Mutating an antibody against a Macrococcus XRE family regulator

The target is an XRE family transcriptional regulator from Macrococcus.

Target sequence: MTDKDIVQAIKWHRENKEIKSQDVAEMLGHIPSKYSKIERGEQVITGLELVKIAEYFGMTVEELVRVPSRKR

Starting antibody Fv, numbered sequentially along each chain: VH: QVQLQESGPGLVKPSETLSLTCTVSGSSLSSLDIHWVRQPPGKGLEGLGVIFESGKTKYNSALMSRVTISKDNSKSQVSLKMSSLTAADTAVYYCARSRHPRGMDVWGQGTTVTVSS VL: DIQMTQSPSSLSASLGDRVTISCSASQGISRHLNWYQQKPDGTVKLLIYYASKLQSGVPSRFSGSGSGTDYTLTISSLQPEDIATYYCQQGLRHPFTFGGGTKLEIK

A model of the two together, with the target as the first chain:
């Protein structure tokens, strides 16, 4: 699992929940451009940011870092 | 800044279709998520559904067979249609803008709809 | 849909009292809990978002707390203008759902 895999999964869950990237940025205390770079893999996501995003999405970190399989 | 105004008929008959409009000003509708919320007399607030900036919708599961929310970005208007009206649909109807995680931070004044023969 | 249970349904208190209103969700909502004030004329405004964050322009006597399924709104010193009905609402999963409301009156 790479950093890109993780942020791609975050983006997938964010879009699936209809959450705007600017709202995640605000929650984290970032300007919108900083969060956009994190989601594109251009800046490193911290462990604290990952935990906060998981909580914000109502998910565990394990769930957040994986795109759901087609079958349950 | 962002302002919302509901409009529509005050009196409608049972079995007819309610048609309400929320007019948005002070921001582009294409960047907003807009909810419809109603309140029957003496009762609490009930969410009916949302239309996202993308145009996708989600509805209250108890009402989804009767409710349609749509929008016209060029007119800055969000529409609510509700079919098969009964007296239980008498309420004040509000539109509201939401932003995650801030909830519904801008509300219209509400418009009263009475369903009566 | 996530069910929201609010208590009490009505409350009477004296000016200057500390008032608390409870809200519980049928499943965990990870602090995606908002509080609204509806004045007697029907106007609705957001007070608290994300369980504990104060909306701009809202007096600091209002505060929120909680996690998981259980949340509270507190008014530290009740003022005459706080006569209203208060609603909690989960903001985690669409459709967003409201509690049944708490009608607050001043003795």
């Amino acid at each position: 699992m790479t950093d890109k895999d993780i942020v791609q999964a975050i983006k997938w869950h964010r879009e699936n929940k209809e959450i705007k990237s600017q709202d995640v940025a605000e929650m984290l205390g970032h300007i919108p451009s900083k969060y956009s770079k994190i989601e594109r893999g251009e800046q490193v996501i911290t462990g604290l940011e990952l935990v906060k995003i998981a909580e914000y999405f109502g998910m565990t970190v394990e769930e957040l870092v994986r795109v759901p399989s087609r079958k349950r | 800044q962002v302002q919302l105004q509901e409009s529509g008929p005050g009196l409608v008959k049972p079995s007819e279709t309610l048609s309400l409009t929320c007019t948005v000003s002070g921001s582009s509708l294409s960047s907003l998520d807009i909810h419809w919320v109603r309140q029957p007399p003496g009762k609490g607030l009930e969410g009916l559904g949302v239309i996202f900036e993308s145009g996708k919708t989600k509805y209250n599961s108890a009402l989804m067979s009767r409710v349609t929310i749509s929008k016209d970005n060029s007119k800055s208007q969000v529409s609510l249609k509700m079919s098969s009206l009964t007296a239980a649909d008498t309420a004040v109807y509000y539109c509201a803008r939401s932003r995650h995680p801030r909830g519904m931070d801008v509300w219209g004044q509400g418009t009263t709809v009475t369903v009566s023969s | 849909d996530i069910q929201m249970t609010q208590s009490p349904s009505s409350l009477s208190a004296s000016l200057g009292d500390r008032v608390t209103i409870s809200c519980s969700a049928s499943q965990g909502i990870s602090r995606h809990l908002n509080w609204y004030q509806q004045k007697p004329d029907g106007t609705v405004k957001l007070l608290i978002y994300y369980a504990s964050k104060l909306q701009s322009g809202v007096p600091s006597r209002f505060s929120g707390s909680g996690s998981g399924t259980d949340y509270t709104l507190t008014i530290s010193s009740l003022q005459p203008e706080d006569i209203a009905t208060y609603y909690c609402q989960q903001g985690l999963r669409h459709p967003f759902t409201f509690g049944g409301g708490t009608k607050l009156e001043i003795k």

All structures and binding changes here were predicted by computer, not measured in the lab.

The first step combined heavy P101Y with light H32F and L92W, and was predicted to diminish binding relative to the starting design, the initial template. Heavy P101 and light H32 had rested against target Y56, with H32 also hydrogen bonding to its backbone, while light L92 lay on target G58. The variant could not be docked reliably. Phenylalanine cannot make that bond, and the larger rings may have crowded the site.

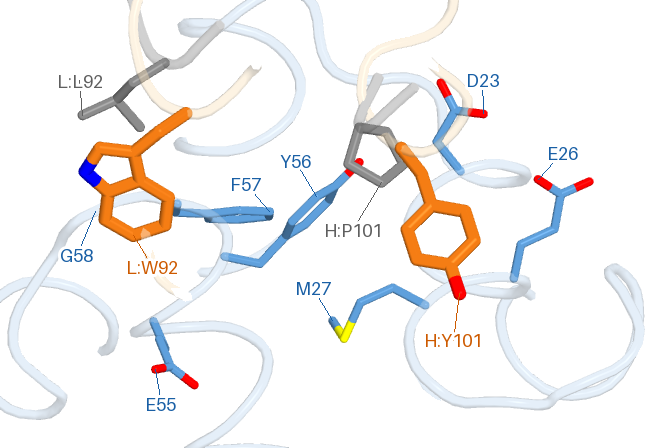
Light L92W and heavy P101Y near target Y56 and G58, with old side chains gray, new ones orange and target residues blue. In every panel, a dashed line is a polar contact in that particular model; some don't hold up in repeat predictions, and the text doesn't count them.

Heavy H100T and P101I with light Y50S ranked lower than the template. H100, in CDR-H3, had nestled against target I19, D23 and Y56, while Y50 only grazed target E55 and Y56. No dependable complex emerged, perhaps because replacing the histidine and its rigid proline neighbor reshaped the loop.

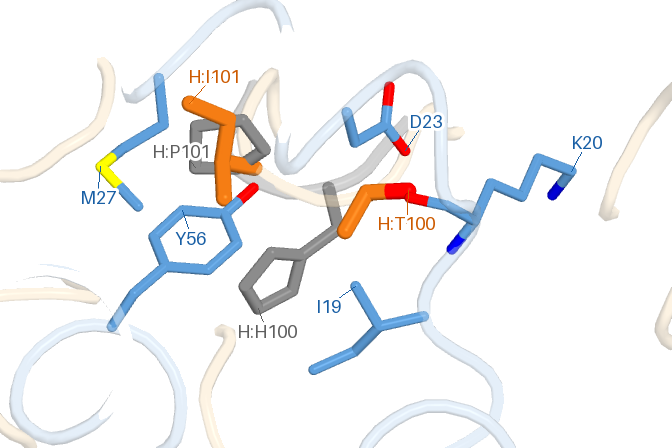
Heavy H100T and P101I overlaid on the template's pose, near target I19, D23 and Y56.

Heavy S31T and F52L with light R31T were expected to hurt binding. S31 had only brushed target K20, but F52 had leaned on target E18, and R31 had formed a salt bridge with target E55. The new placement was uncertain, and no mutation could be blamed individually.

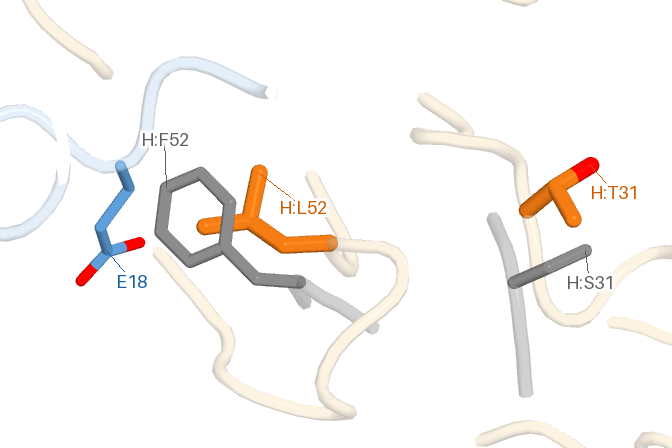
Heavy F52L and S31T with target E18.

Next came heavy F52Y and R99V with light H32Y, a variant predicted to bind worse. Its position on the target was unresolved. R99 had been in faint contact with target D23, which valine cannot attract by charge. Tyrosine kept a ring at light 32, but probably could not reach the Y56 backbone as histidine had.

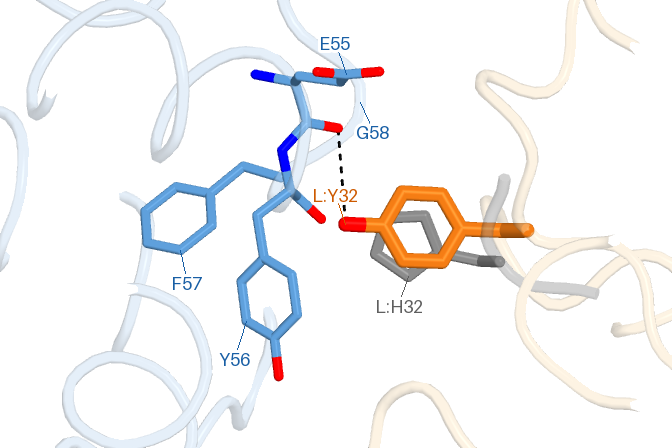
Light H32Y beside target E55, Y56, F57 and G58.

Heavy S31P and F52V with light S30R were predicted to be damaging. Both serines had been peripheral, with light S30 just reaching target E55 and G58. The model found no convincing arrangement. Losing the F52 ring over target E18 is one possible cause, and proline may also have strained CDR-H1.

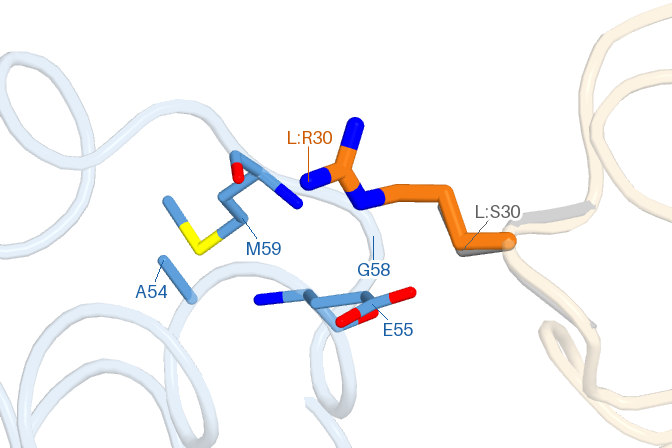
Light S30R overlaid on the template's pose, near target E55, G58 and M59.

Heavy D33N and S54N with light R31N also ranked lower. S54 had scarcely met target E18, whereas D33 and R31 had paired with the opposite charges of target K20 and E55. Neutral asparagine cannot form salt bridges, though without a trustworthy structure it was unclear which loss mattered.

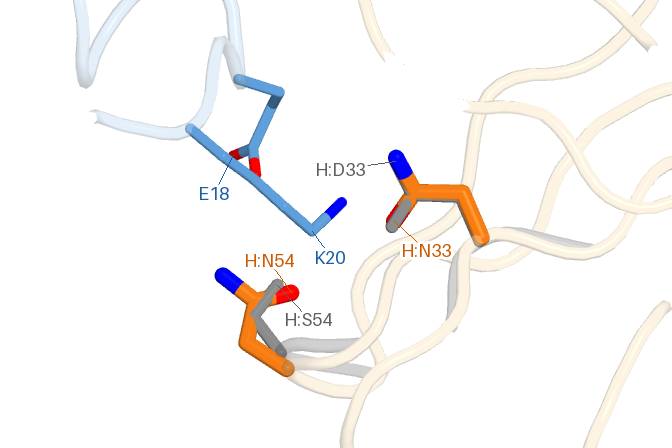
Heavy S54N and D33N overlaid on the template's pose, near target E18 and K20.

Heavy H100D alone was predicted to diminish binding, and left no credible model of the complex. Like the earlier threonine, aspartate lacks the ring that had lain against target I19 and Y56. It would also bring a negative charge close to target D23. The original design remained the template.

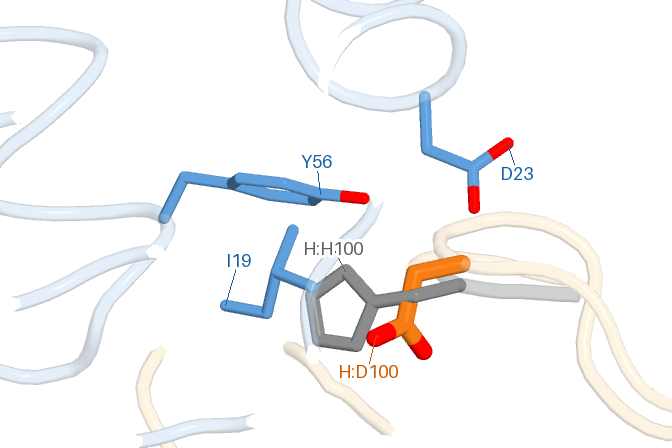
Heavy H100D with target I19, D23 and Y56.

Heavy K56R with light S30I and L92N was predicted to boost binding greatly, and became the new template. Arginine kept the lysine's salt bridge to target E18, packed against that residue and hydrogen bonded to the backbone of target E15. Isoleucine settled onto target E55, G58 and M59, offering a nonpolar surface that serine lacked. Asparagine traded leucine's packing on G58 for a hydrogen bond to its backbone, which glycine leaves accessible.

Elsewhere, heavy E53 and R99 gained salt bridges to target K20 and D23, and light Y50 hydrogen bonded to target E55. Light R93 no longer sat near the like charge of target K17. Heavy H100 lost a backbone hydrogen bond to target D23, and heavy R102 its salt bridge to target E26.

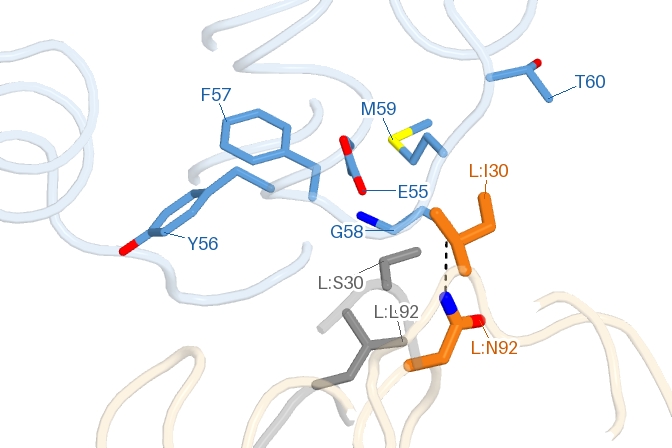
Light S30I and L92N beside target E55, G58 and M59.

On this template, heavy R99Y was predicted to bind far worse. It removed the salt bridge to target D23, and the antibody could no longer be placed with confidence. A long, positive side chain seemed to suit this acidic helix surface better than a ring.

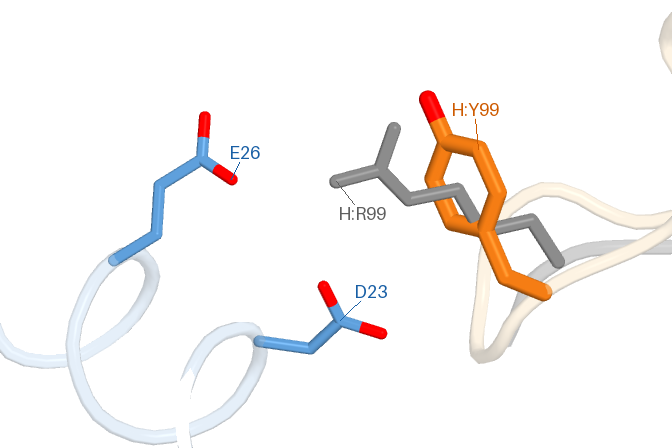
Heavy R99Y with target D23 and E26.

Heavy R56A and R99K with light I30V ranked far lower. Alanine could not replace arginine's contacts with target E15 and E18, lysine kept the charge facing D23 but changed its geometry, and valine offered less surface to the patch around G58. With no reliable structure, their effects could not be separated.

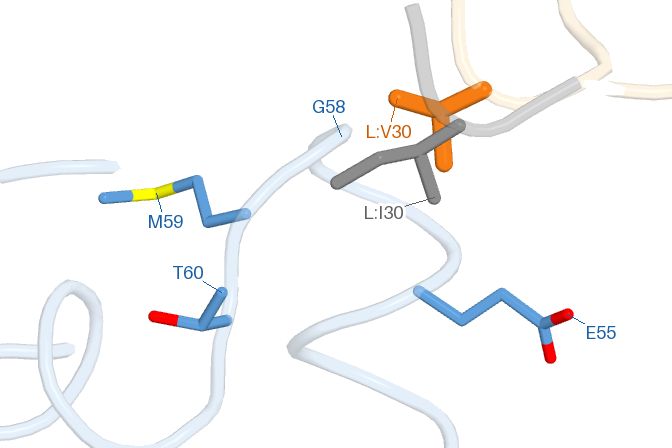
Light I30V near target E55, G58, M59 and T60.

Light I30S, a return to the original serine, was expected to hurt binding severely. The docking became uncertain without isoleucine against target E55, G58 and M59. This single mutation showed that the template depended on I30, probably because its larger nonpolar side chain covered that patch.

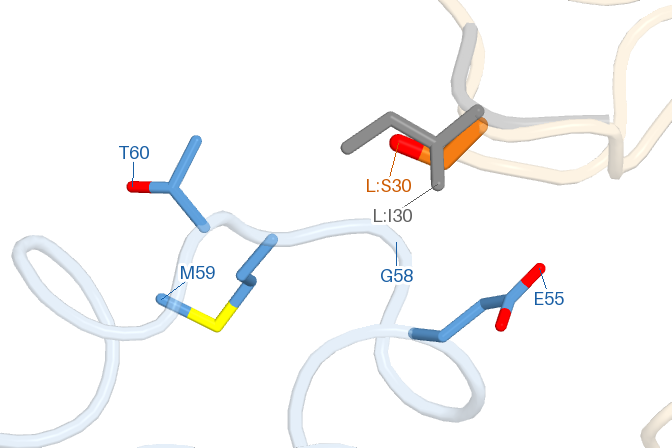
Light I30S overlaid on the template's pose, near target E55, G58 and M59.

Heavy D105Y was predicted to be advantageous and was carried forward. Neither residue at this CDR-H3 position touched the target consistently, and light Y50 lost its earlier hydrogen bond and packing with target E55. The contacts did not explain the gain, although an indirect effect on loop shape is possible.

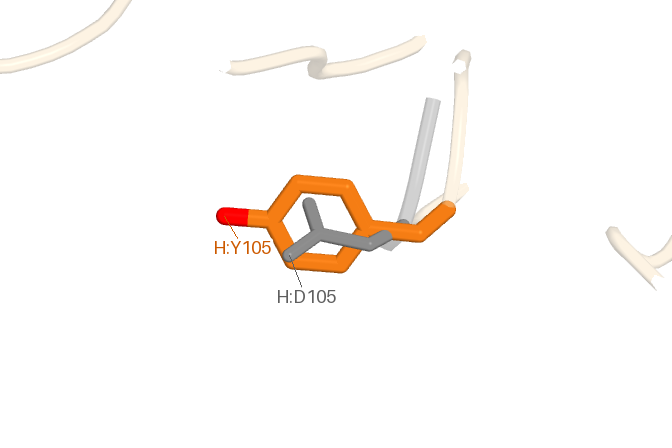
Heavy D105Y, with no target residue close enough to be drawn.

Heavy R56M and K58S with light I30V were predicted to diminish binding sharply. R56 had held target E18 by charge and packing, and by now was hydrogen bonded to the backbone of target N16; methionine merely skimmed E18. Serine lost lysine's slight contact with N16. Valine still covered target E55 and G58 but fell short of M59. New hydrogen bonds from light H32 to the E55 and G58 backbones apparently did not compensate.

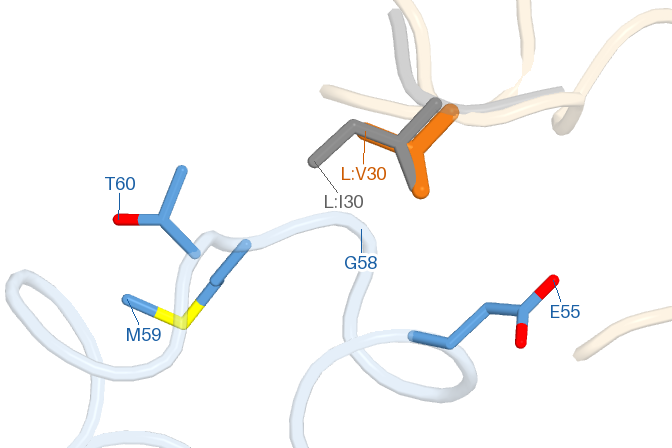
Light I30V beside target E55, G58, M59 and T60.

Heavy S54D with light N92S and R93H ranked far below the template. There, S54 had hydrogen bonded to target E18, N92 had bonded to target K17 and the G58 backbone, and R93 had formed a salt bridge with target E63. The variant gave no clear binding mode. Aspartate might repel E18, serine might be too short to reach G58, and histidine is mostly uncharged.

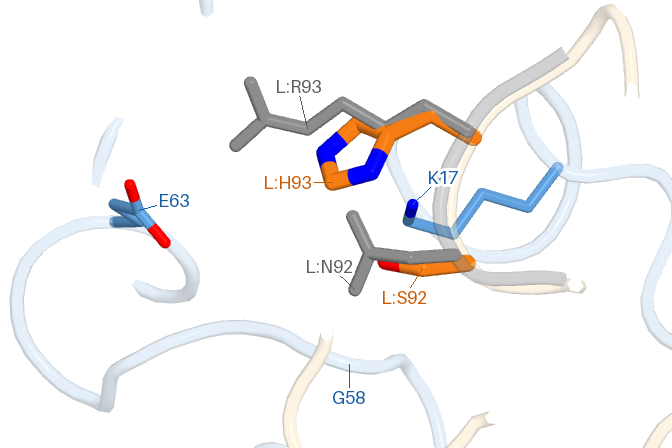
Light N92S and R93H with target K17, G58 and E63.

Light R31K, Y50F and H94Y together were predicted to bind better and were kept. Lysine only grazed target E55, so the arginine's salt bridge was evidently dispensable here. Y50, modelled in this template with a hydrogen bond to the E55 backbone, gave way to a phenylalanine packed on that residue. Position 94 made no lasting contact before or after, while heavy K58 gained a hydrogen bond to the backbone of target N16. No single mutation could be credited.

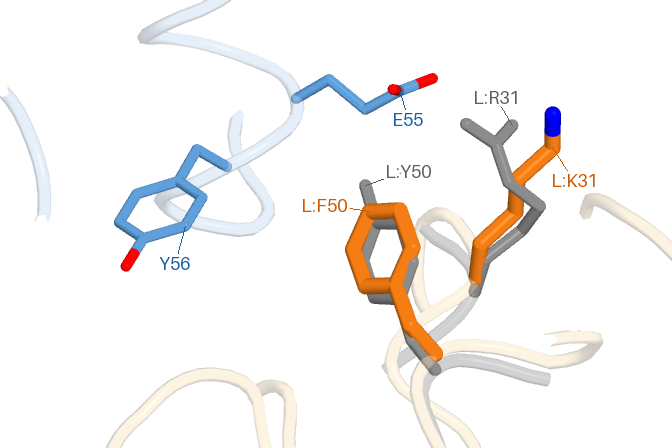
Light Y50F and R31K beside target E55 and Y56.

That variant was the best overall, carrying heavy K56R and D105Y with light S30I, R31K, Y50F, L92N and H94Y. It was predicted to bind far better than the starting design, with a confidently modelled interface.

Final sequence: VH: QVQLQESGPGLVKPSETLSLTCTVSGSSLSSLDIHWVRQPPGKGLEGLGVIFESGRTKYNSALMSRVTISKDNSKSQVSLKMSSLTAADTAVYYCARSRHPRGMYVWGQGTTVTVSS VL: DIQMTQSPSSLSASLGDRVTISCSASQGIIKHLNWYQQKPDGTVKLLIYFASKLQSGVPSRFSGSGSGTDYTLTISSLQPEDIATYYCQQGNRYPFTFGGGTKLEIK

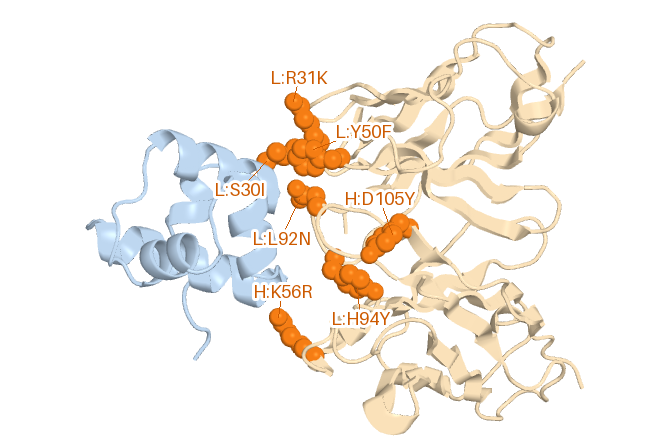
The final complex, with the target pale blue, the antibody pale orange and side chains that differ from the start as orange spheres.

Against this target, the predictions favor charge matching along the stretch from N16 to D23. That means arginine at heavy 99 for target D23, aspartate at heavy 33 for K20, and arginine at heavy 56 for E18, supported by the ring of heavy F52 and the hydroxyl of S54. Around target Y56, they favor heavy H100 and P101 with light H32, the histidines combining packing with hydrogen bonds. Where that helix ends, at E55, G58 and M59, they favor nonpolar cover from light I30 and F50, with light N92 bonding to the exposed backbone. Tyrosine at heavy 105 was also expected to help, without direct contact.

Single mutations argue most clearly against aspartate at heavy 100, tyrosine at heavy 99 and serine at light 30. Combined mutations suggest, less firmly, avoiding bulkier residues around target Y56 and G58, an acid beside E18, and loss of the charge at heavy 56 or the ring at heavy 52.